Q: The target is an HTH araC/xylS-type domain-containing protein, with this sequence: MTELNIKNMVCDRCIHVVKGELKKIGYETADVGLGYVKIDQNLNKESREKIGNLLSSFGFELLDSDKAKMIERIKNLVISRIHHTDELDLKVNWSTLLSTQLNHDYSFISSLFSSVEGITLEQYIIRQKIERVKELLFYDELSLKEIAYKLDYSSVQHLSTQFKKLQDKHLQILK

The starting minibinder is: DERLAFVIRLFRDYARRQRRRRRAGRRSPSETREMLDLFLYFLKSDYNLSDEDFEILKEVRDEL

The predicted pose of the binder on its target:
């Protein structure tokens, strides 16, 4: 079983084209969906390259499994640091943390994240911080000053402004 | 509607808890007001309140 992630495959017509082309080269039973292809056999490097070149000719880009793994690692590091830490504060240089843990410069990590996720890594981090603020408000154990300090906001005002901004933006997106 | 009534009840319960903490010396009056304000925005987002319903919820806050 091999799962391939495909950039730019975002419509039903794309699925039809990809399925048809894979059938022509011997992958008749491939499970094709938005952004993915699942093949019921192991692919060697030659076969994977052949499929990648075929997809490229139609404007699709095969996203390799290493990129997908890197995105997962980025998200797990951010979530762990914000949601699952015992530390009293969240004083984090994100570029240093991520570049050190992932063994890549931050420019690469940031560019990869935005290209795959469609939002910047900085926006993702802010969203995770605000989700943590919601949780801390609900549990009602910390003051606003303590929450702001814990999540590395410069002030209660800064936390309040960012919180309100993200809640309104979330509502706008849902409408 | 039933959803707005439920949300108002959630807000009143939260406000009651914050007032208890203020009386116990754990919260200043200004902090209590800000916590209530943030909780309103949380409720607006999580229960997808209309602007009209949100204004009703703000009126409830102002009565407290």
């Amino acid at each position: 079983m091999t799962e391939l992630n495909i950039k730019n495959m975002v419509c039903d017509r794309c699925i039809h084209v990809v399925k048809g082309e894979l059938k022509k080269i011997g992958y008749e039973t491939a499970d094709v969906g938005l952004g993915y292809v699942k093949i019921d056999q192991n692919l060697n490097k030659e076969s994977r390259e052949k499929i990648g070149n075929l997809l490229s000719s139609f404007g699709f880009e095969l996203l390799d499994s290493d990129k997908a793994k890197m995105i997962e690692r980025i998200k797990n590091l951010v979530i762990s640091r914000i949601h699952h830490t015992d530390e009293l504060d969240l004083k984090v240089n994100w570029s240093t943390l991520l570049s050190t843990q992932l063994n890549h410069d931050y420019s690469f990590i940031s560019s990869l994240f935005s290209s795959v996720e469609g939002i910047t890594l900085e926006q993702y981090i802010i969203r995770q911080k605000i989700e943590r603020v919601k949780e801390l408000l609900f549990y009602d154990e910390l003051s606003l000053k303590e929450i702001a300090y814990k999540l590395d906001y410069s002030s209660v005002q800064h936390l309040s402004t960012q919180f309100k901004k993200l809640q309104d933006k979330h509502l706008q997106i849902l409408k | 509607d039933e959803r707005l009534a439920f949300v108002i009840r959630l807000f009143r319960d939260y406000a009651r808890r914050q007032r208890r903490r203020r009386r116990a010396g754990r919260r200043s009056p200004s902090e209590t007001r800000e916590m209530l304000d943030l909780f309103l925005y949380f409720l607006k987002s999580d229960y997808n309140l209309s602007d009209e319903d949100f204004e009703i919820l703000k009126e409830v806050r102002d009565e407290l």

A: All structures and binding effects here come from computation, not measurement.

Q: Does the binder with Gln18→Lys + Arg21→Asn + Arg27→Gly + Glu34→Ala hold the target more tightly than the starting design?

A: No, about as tightly, by prediction, so the start remains the current lead. Binder positions 18 and 21 in helix 1 and 27 in the loop lose their bonds to target Asp140, while Ala34 in helix 2 gives up those to target Ser160 and Lys164. New packing of binder Phe39 against target Phe138 may compensate.

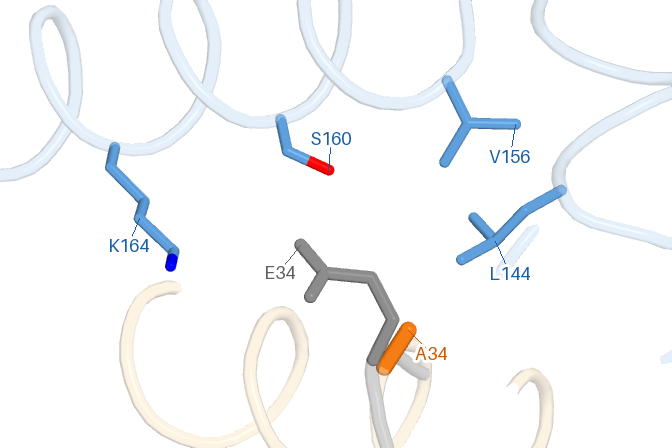
Glu34→Ala near target Leu144, Ser160 and Lys164, with the old side chain gray, the new one orange and target residues blue. Throughout, dashed lines are the polar contacts of just the one model drawn; the text follows the consensus of the predictions, so the two can differ.

Q: After Asp37→Glu + Leu38→Tyr + Tyr41→Phe + Asp51→Asn, is binding more or less avid?

A: Less avid, the predictions suggest, and no reliable bound structure emerges. In the current lead, Leu38 in helix 2 nestles among target Leu137, Leu144 and Phe163. That greasy patch may not suit a larger, more polar tyrosine.

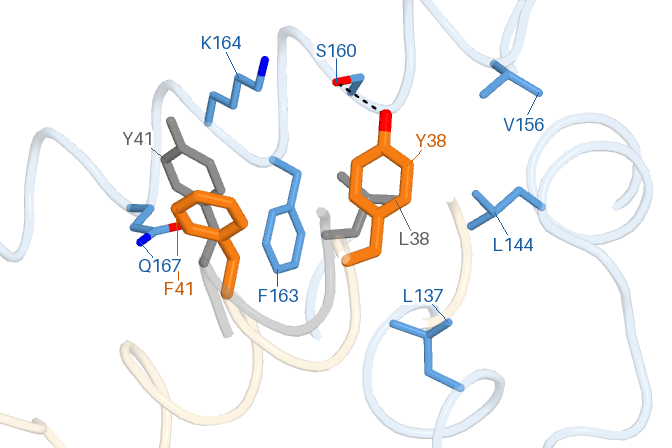
Leu38→Tyr + Tyr41→Phe beside target Leu137, Leu144, Phe163 and Lys164.

Q: Can Gln18→Asn + Glu31→Trp + Leu38→Met be regarded as beneficial?

A: No, it is predicted to be detrimental. It replaces the binder's well-packed Leu38, along with side chains that hydrogen-bond to target Asp140 and the target's Leu144 backbone. The new contacts are too uncertain to single out a cause.

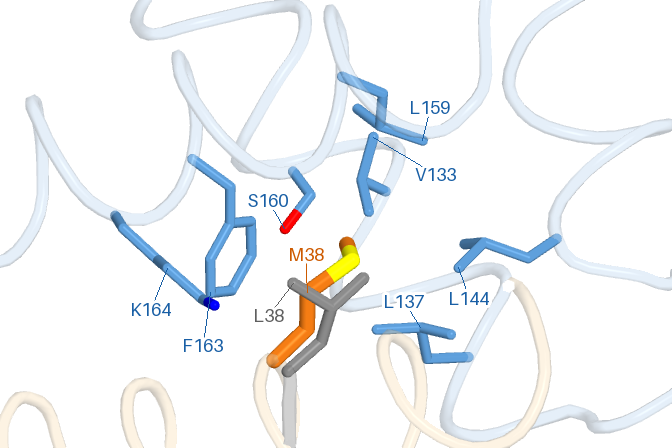
Leu38→Met among target Leu137, Leu144, Leu159 and Phe163.

Q: Does Arg17→Lys + Glu31→Gln + Tyr41→Leu + Phe42→Lys tighten binding?

A: No, modelled binding is far weaker, with no dependable placement. The current lead's Tyr41 and Phe42, in helix 2, cover target Lys164, Gln167, Lys134 and Phe163. Lysine at 42 would bring positive charge near target Lys134, a plausible penalty.

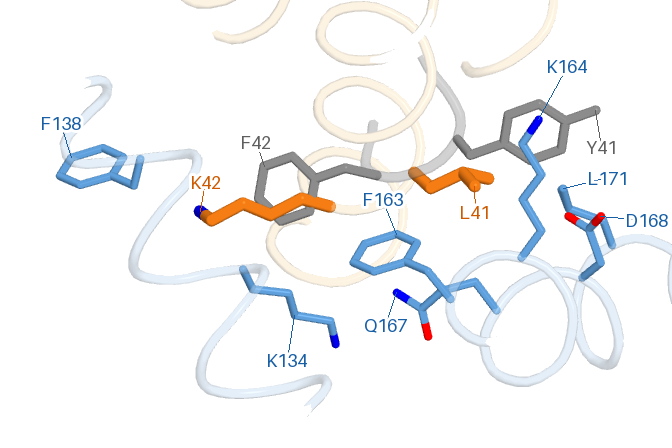
Tyr41→Leu + Phe42→Lys near target Lys134, Phe163 and Lys164.

Q: With Gln18→Met + Glu31→Ile + Asn48→Ser, does the binder bind more or less avidly?

A: Apparently neither; predicted binding looks unchanged. Binder Met18 rests against target Asp140, and binder Ile31 against target Lys145 and Val156, perhaps offsetting the hydrogen bonds both positions lose. Loop position 48 had little contact to give up.

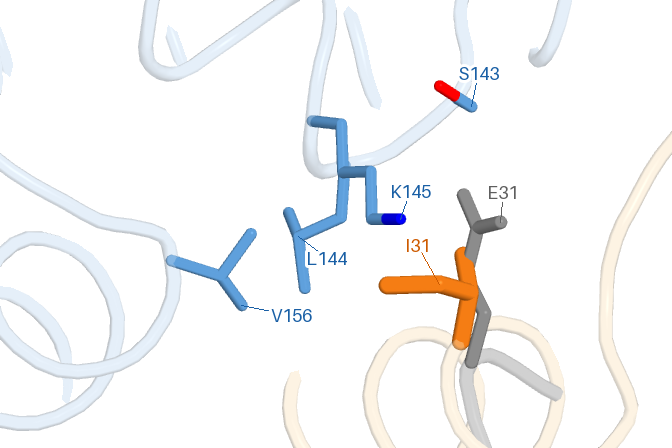
Glu31→Ile beside target Leu144, Lys145 and Val156.

Q: Is Tyr14→Phe + Tyr41→Asp + Phe42→Glu + Ser45→His good for engaging the target?

A: No, it is computed to be strongly detrimental, leaving the complex unresolved. Binder Phe14 lacks the hydroxyl that presumably bonds to the target's Leu137 backbone, and acids at 41 and 42 probably replace aromatic packing poorly.

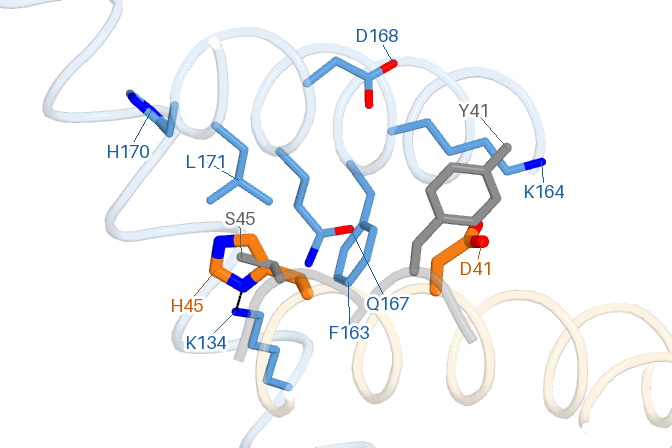
Ser45→His + Tyr41→Asp near target Lys164, Gln167 and Asp168.

Q: Does Glu31→Asp alone give tighter binding than the current lead?

A: No, it is expected to be about as tight. The shorter acid in helix 2 keeps the hydrogen bond to the target's Leu144 backbone but loses its packing on target Ser143 and Leu144, which seems dispensable.

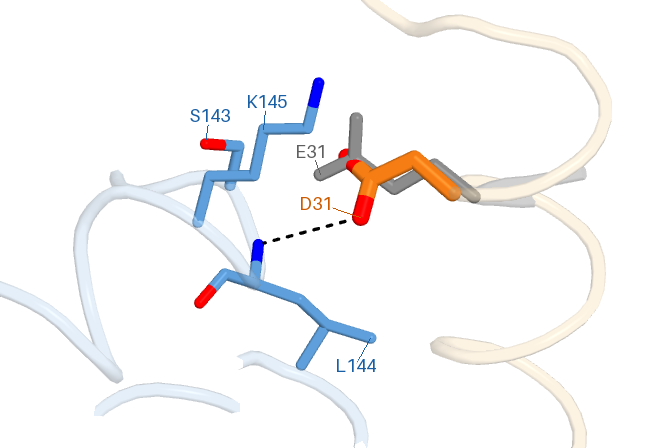
Glu31→Asp beside target Ser143, Leu144 and Lys145.

Q: After Asp37→Leu + Leu38→Phe + Lys44→Arg, is binding more or less avid?

A: Less avid, by prediction, with no trustworthy geometry. Leucine cannot keep binder Asp37's salt bridge to target Lys164, and a rigid ring may fit badly where binder Leu38 sat.

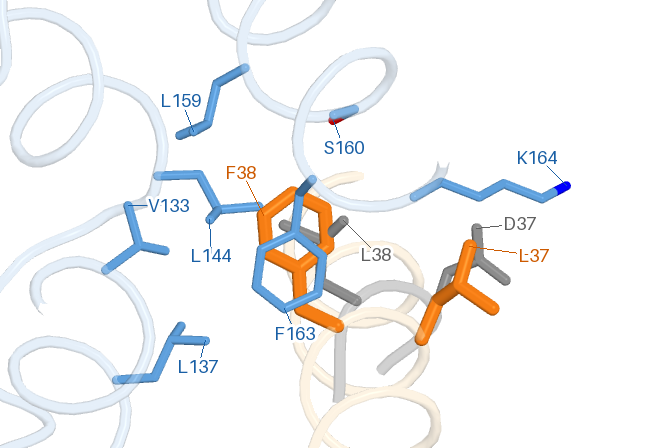
Leu38→Phe + Asp37→Leu near target Leu144, Phe163 and Lys164.

Q: Can Arg21→Ala + Met35→Ala + Tyr41→Glu be counted as helpful?

A: No, it is modelled as harmful. The bound arrangement is uncertain, but the alanines would remove binder Arg21's bonds to target Asp140 and trim binder Met35's hydrophobic contact with target Leu144.

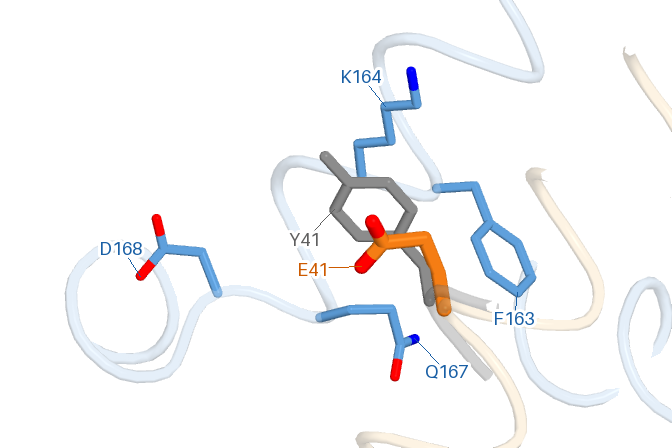
Tyr41→Glu beside target Phe163, Lys164, Gln167 and Asp168.

Q: Does the Glu34→Ile + Met35→Leu + Asp46→Arg + Asn48→Leu candidate bind more tightly?

A: No, less tightly in the predictions, which cannot place it reliably. Binder Asp46 pairs with target Lys134 in the current lead, still the starting design, so arginine there may turn attraction into repulsion.

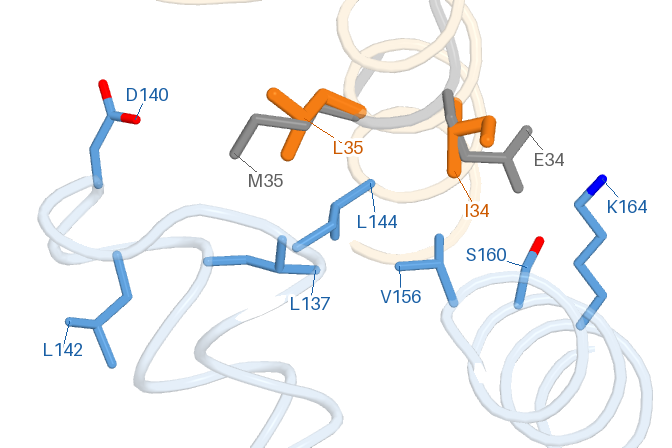
Glu34→Ile + Met35→Leu near target Leu144, Ser160 and Lys164.

Q: After Arg27→Phe, does the binder bind more or less avidly?

A: More avidly, the modelling suggests, and this becomes the current lead. The loop residue trades a salt bridge with target Asp140 for packing against target Ser143. Binder Arg26 now bonds to the target's Glu141 backbone, and binder Phe39 and Phe42 meet target Phe138, so the gain may be partly indirect.

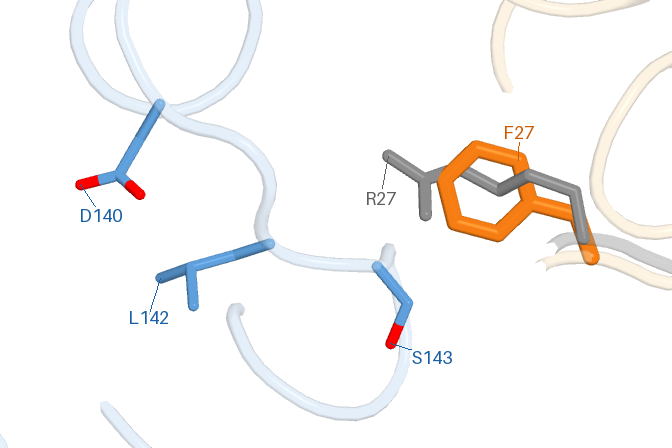
Arg27→Phe beside target Asp140, Leu142 and Ser143.

Q: Is Tyr41→Trp beneficial?

A: No, it is predicted to be inconsequential and is not kept. The larger ring still lies against target Lys164 and Gln167, and reaches target Asp168 without evident reward.

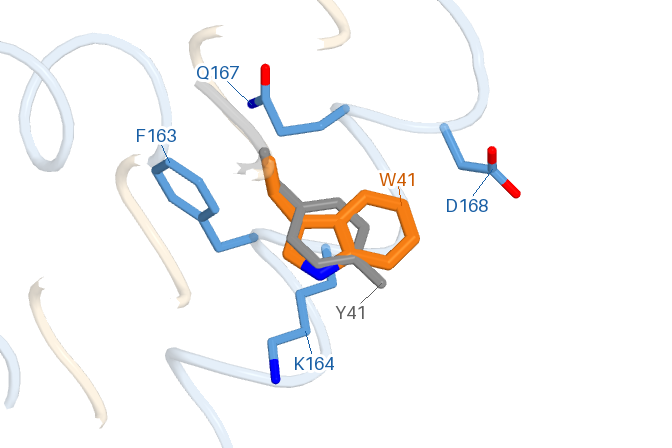
Tyr41→Trp near target Lys164, Gln167 and Asp168.

Q: Does Phe42→Met make binding tighter?

A: No, computed binding is about level, so the current lead stands. Methionine keeps the packing against target Lys134 and Phe163 but loses Phe138. Salt bridges from binder Lys44 and Asp46 to target Asp168 and Lys134 may balance that.

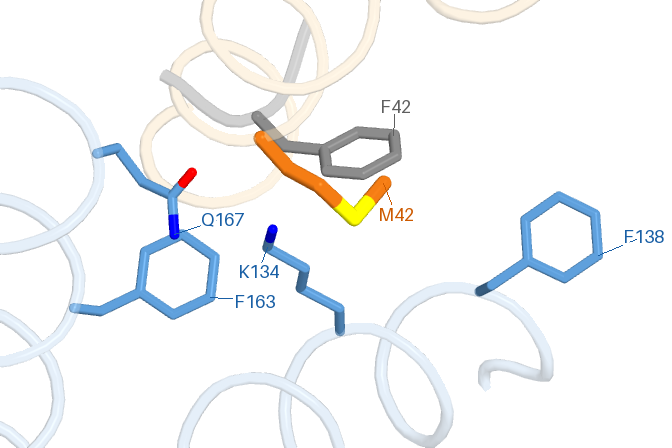
Phe42→Met among target Lys134, Phe138 and Phe163.

Q: With Phe6→Arg + Phe27→Arg + Phe42→Met, is binding more or less avid?

A: Neither, by prediction, and nothing carries forward. Binder position 6 stays off the interface, while the restored Arg27 bonds to the target's Leu142 backbone and binder Arg26 loses its backbone bond. The contacts don't explain why undoing the earlier gain costs so little.

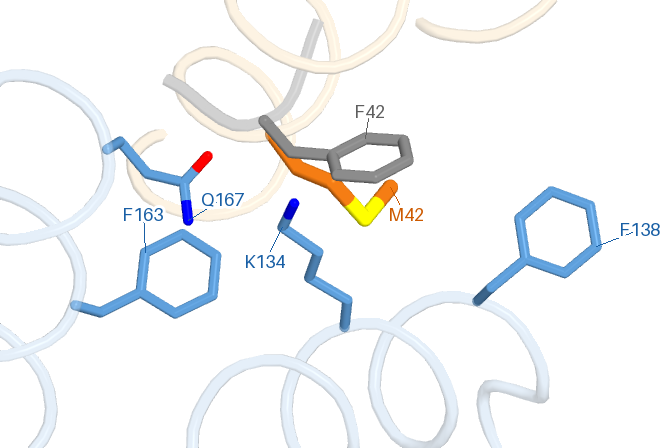
Phe42→Met beside target Lys134, Phe138, Phe163 and Gln167.

Q: Can Phe42→Ala + Ser45→Gly be regarded as beneficial?

A: Yes, a benefit is predicted, and both changes join the current lead. Binder Ala42 still meets target Lys134 and Phe163, binder Gly45 only grazes target Gln167, and binder Asp46 pairs with target Lys134. Smaller residues may let helix 2 settle better despite a lost hydrogen bond, though neither change is isolated.

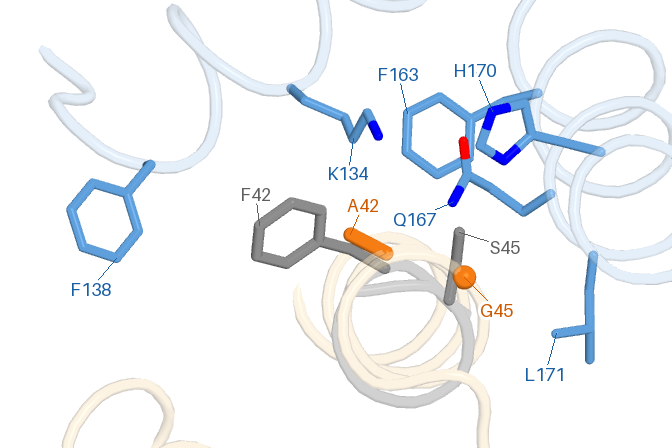
Phe42→Ala + Ser45→Gly near target Lys134, Phe163 and Gln167.

Q: Does the Arg26→Tyr + Glu31→Phe + Glu34→Tyr candidate bind more tightly than that?

A: No, far less tightly as modelled, with no convincing complex. Aromatic rings replace charged side chains that bond to target Glu141, Glu146, Leu144, Ser160 and Lys164. Positions 31 and 34 tolerated nonpolar residues earlier, so ring bulk or losing binder Arg26 may matter more.

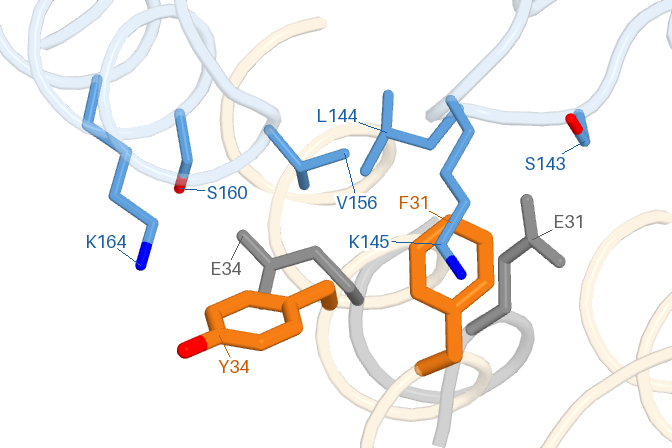
Glu34→Tyr + Glu31→Phe near target Leu144, Ser160 and Lys164.

Q: After Phe27→His + Glu34→Arg + Leu38→Met, is binding more or less avid?

A: Less avid, according to the predictions. Binder His27 lets go of target Leu142 and Ser143, position 34 loses its salt bridge to target Lys164, and binder Tyr14 loses its bond to target Leu137. Binder Arg34 and Met38 find new packing, apparently not enough.

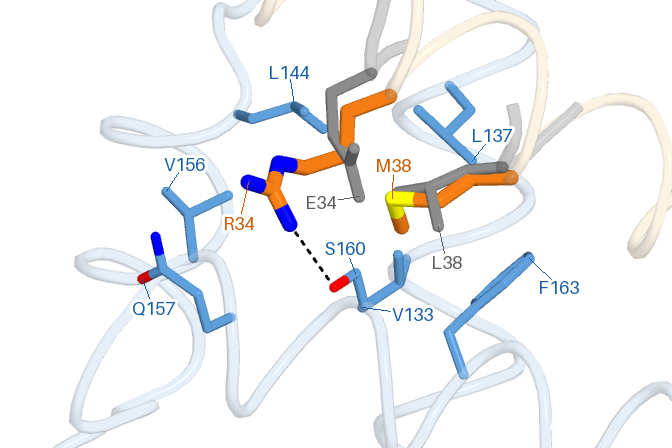
Leu38→Met + Glu34→Arg among target Leu137, Leu144, Val156 and Ser160.

Q: Does Tyr41→Trp + Ala42→Met + Asn48→Asp help engagement?

A: Yes, it is expected to help, and this becomes the current lead. Binder Trp41 spans target Phe163, Lys164 and Asp168. Target Gln167 gains hydrogen bonds with binder Asp46 and the binder backbone at 41 and 42, while loop residue 48 merely brushes target Lys169. Tryptophan alone was neutral earlier, so context probably matters.

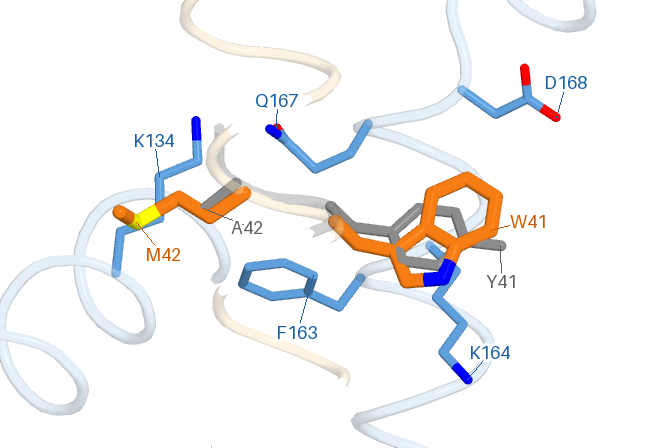
Tyr41→Trp + Ala42→Met near target Lys134, Phe163, Gln167 and Asp168.

Q: Does Arg17→Tyr + Met35→Phe + Tyr47→Phe + Glu55→Ala tighten binding?

A: Yes, predicted binding is tighter, and all are kept. In helix 1, binder Tyr17 retains the bond to the target's Phe138 backbone, adds packing there and bonds to target Asp140. In helix 2, binder Phe35 extends beyond target Leu137 and Leu144 to Ser143 and Ile147. Positions 47 and 55 make no lasting contact, so the rings at 17 and 35 are the likelier contributors.

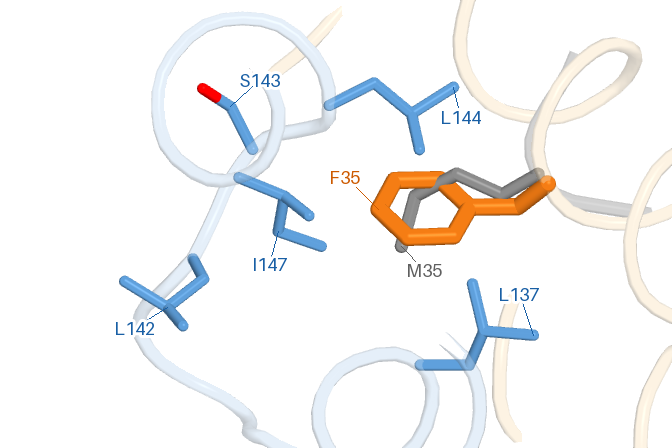
Met35→Phe among target Leu137, Ser143, Leu144 and Ile147.

Q: Which design is best overall?

A: That candidate, predicted to bind far better than the start. It carries Arg17→Tyr + Arg27→Phe + Met35→Phe + Tyr41→Trp + Phe42→Met + Ser45→Gly + Tyr47→Phe + Asn48→Asp + Glu55→Ala, giving: DERLAFVIRLFRDYARYQRRRRRAGRFSPSETREFLDLFLWMLKGDFDLSDEDFAILKEVRDEL

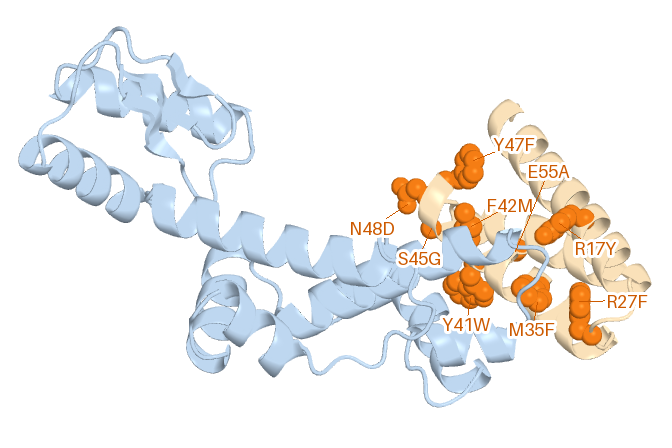
The final complex, target pale blue and binder pale orange, with side chains that differ from the start as orange spheres.

Q: What does this target want from a binder?

A: The predictions favor a hydrophobic face on helix 2. Binder Phe35 and Leu38 cover the patch around target Leu137 and Leu144, binder Phe39 meets target Phe138, and an aromatic at 41 with a nonpolar residue at 42 lies against target Phe163.

Around that face, they favor polar anchors: binder Tyr14, Tyr17 and Arg21 bonding to the target backbone between Leu137 and Leu142, and binder Lys44 and Asp46 pairing with target Asp168 and Lys134.

They disfavor candidates that replace binder Leu38, put charge at 41 or 42, reverse the charge at 46, or place aromatics at 26, 31 and 34 together. Each warning comes from combined changes, so the blame on any one position remains an inference.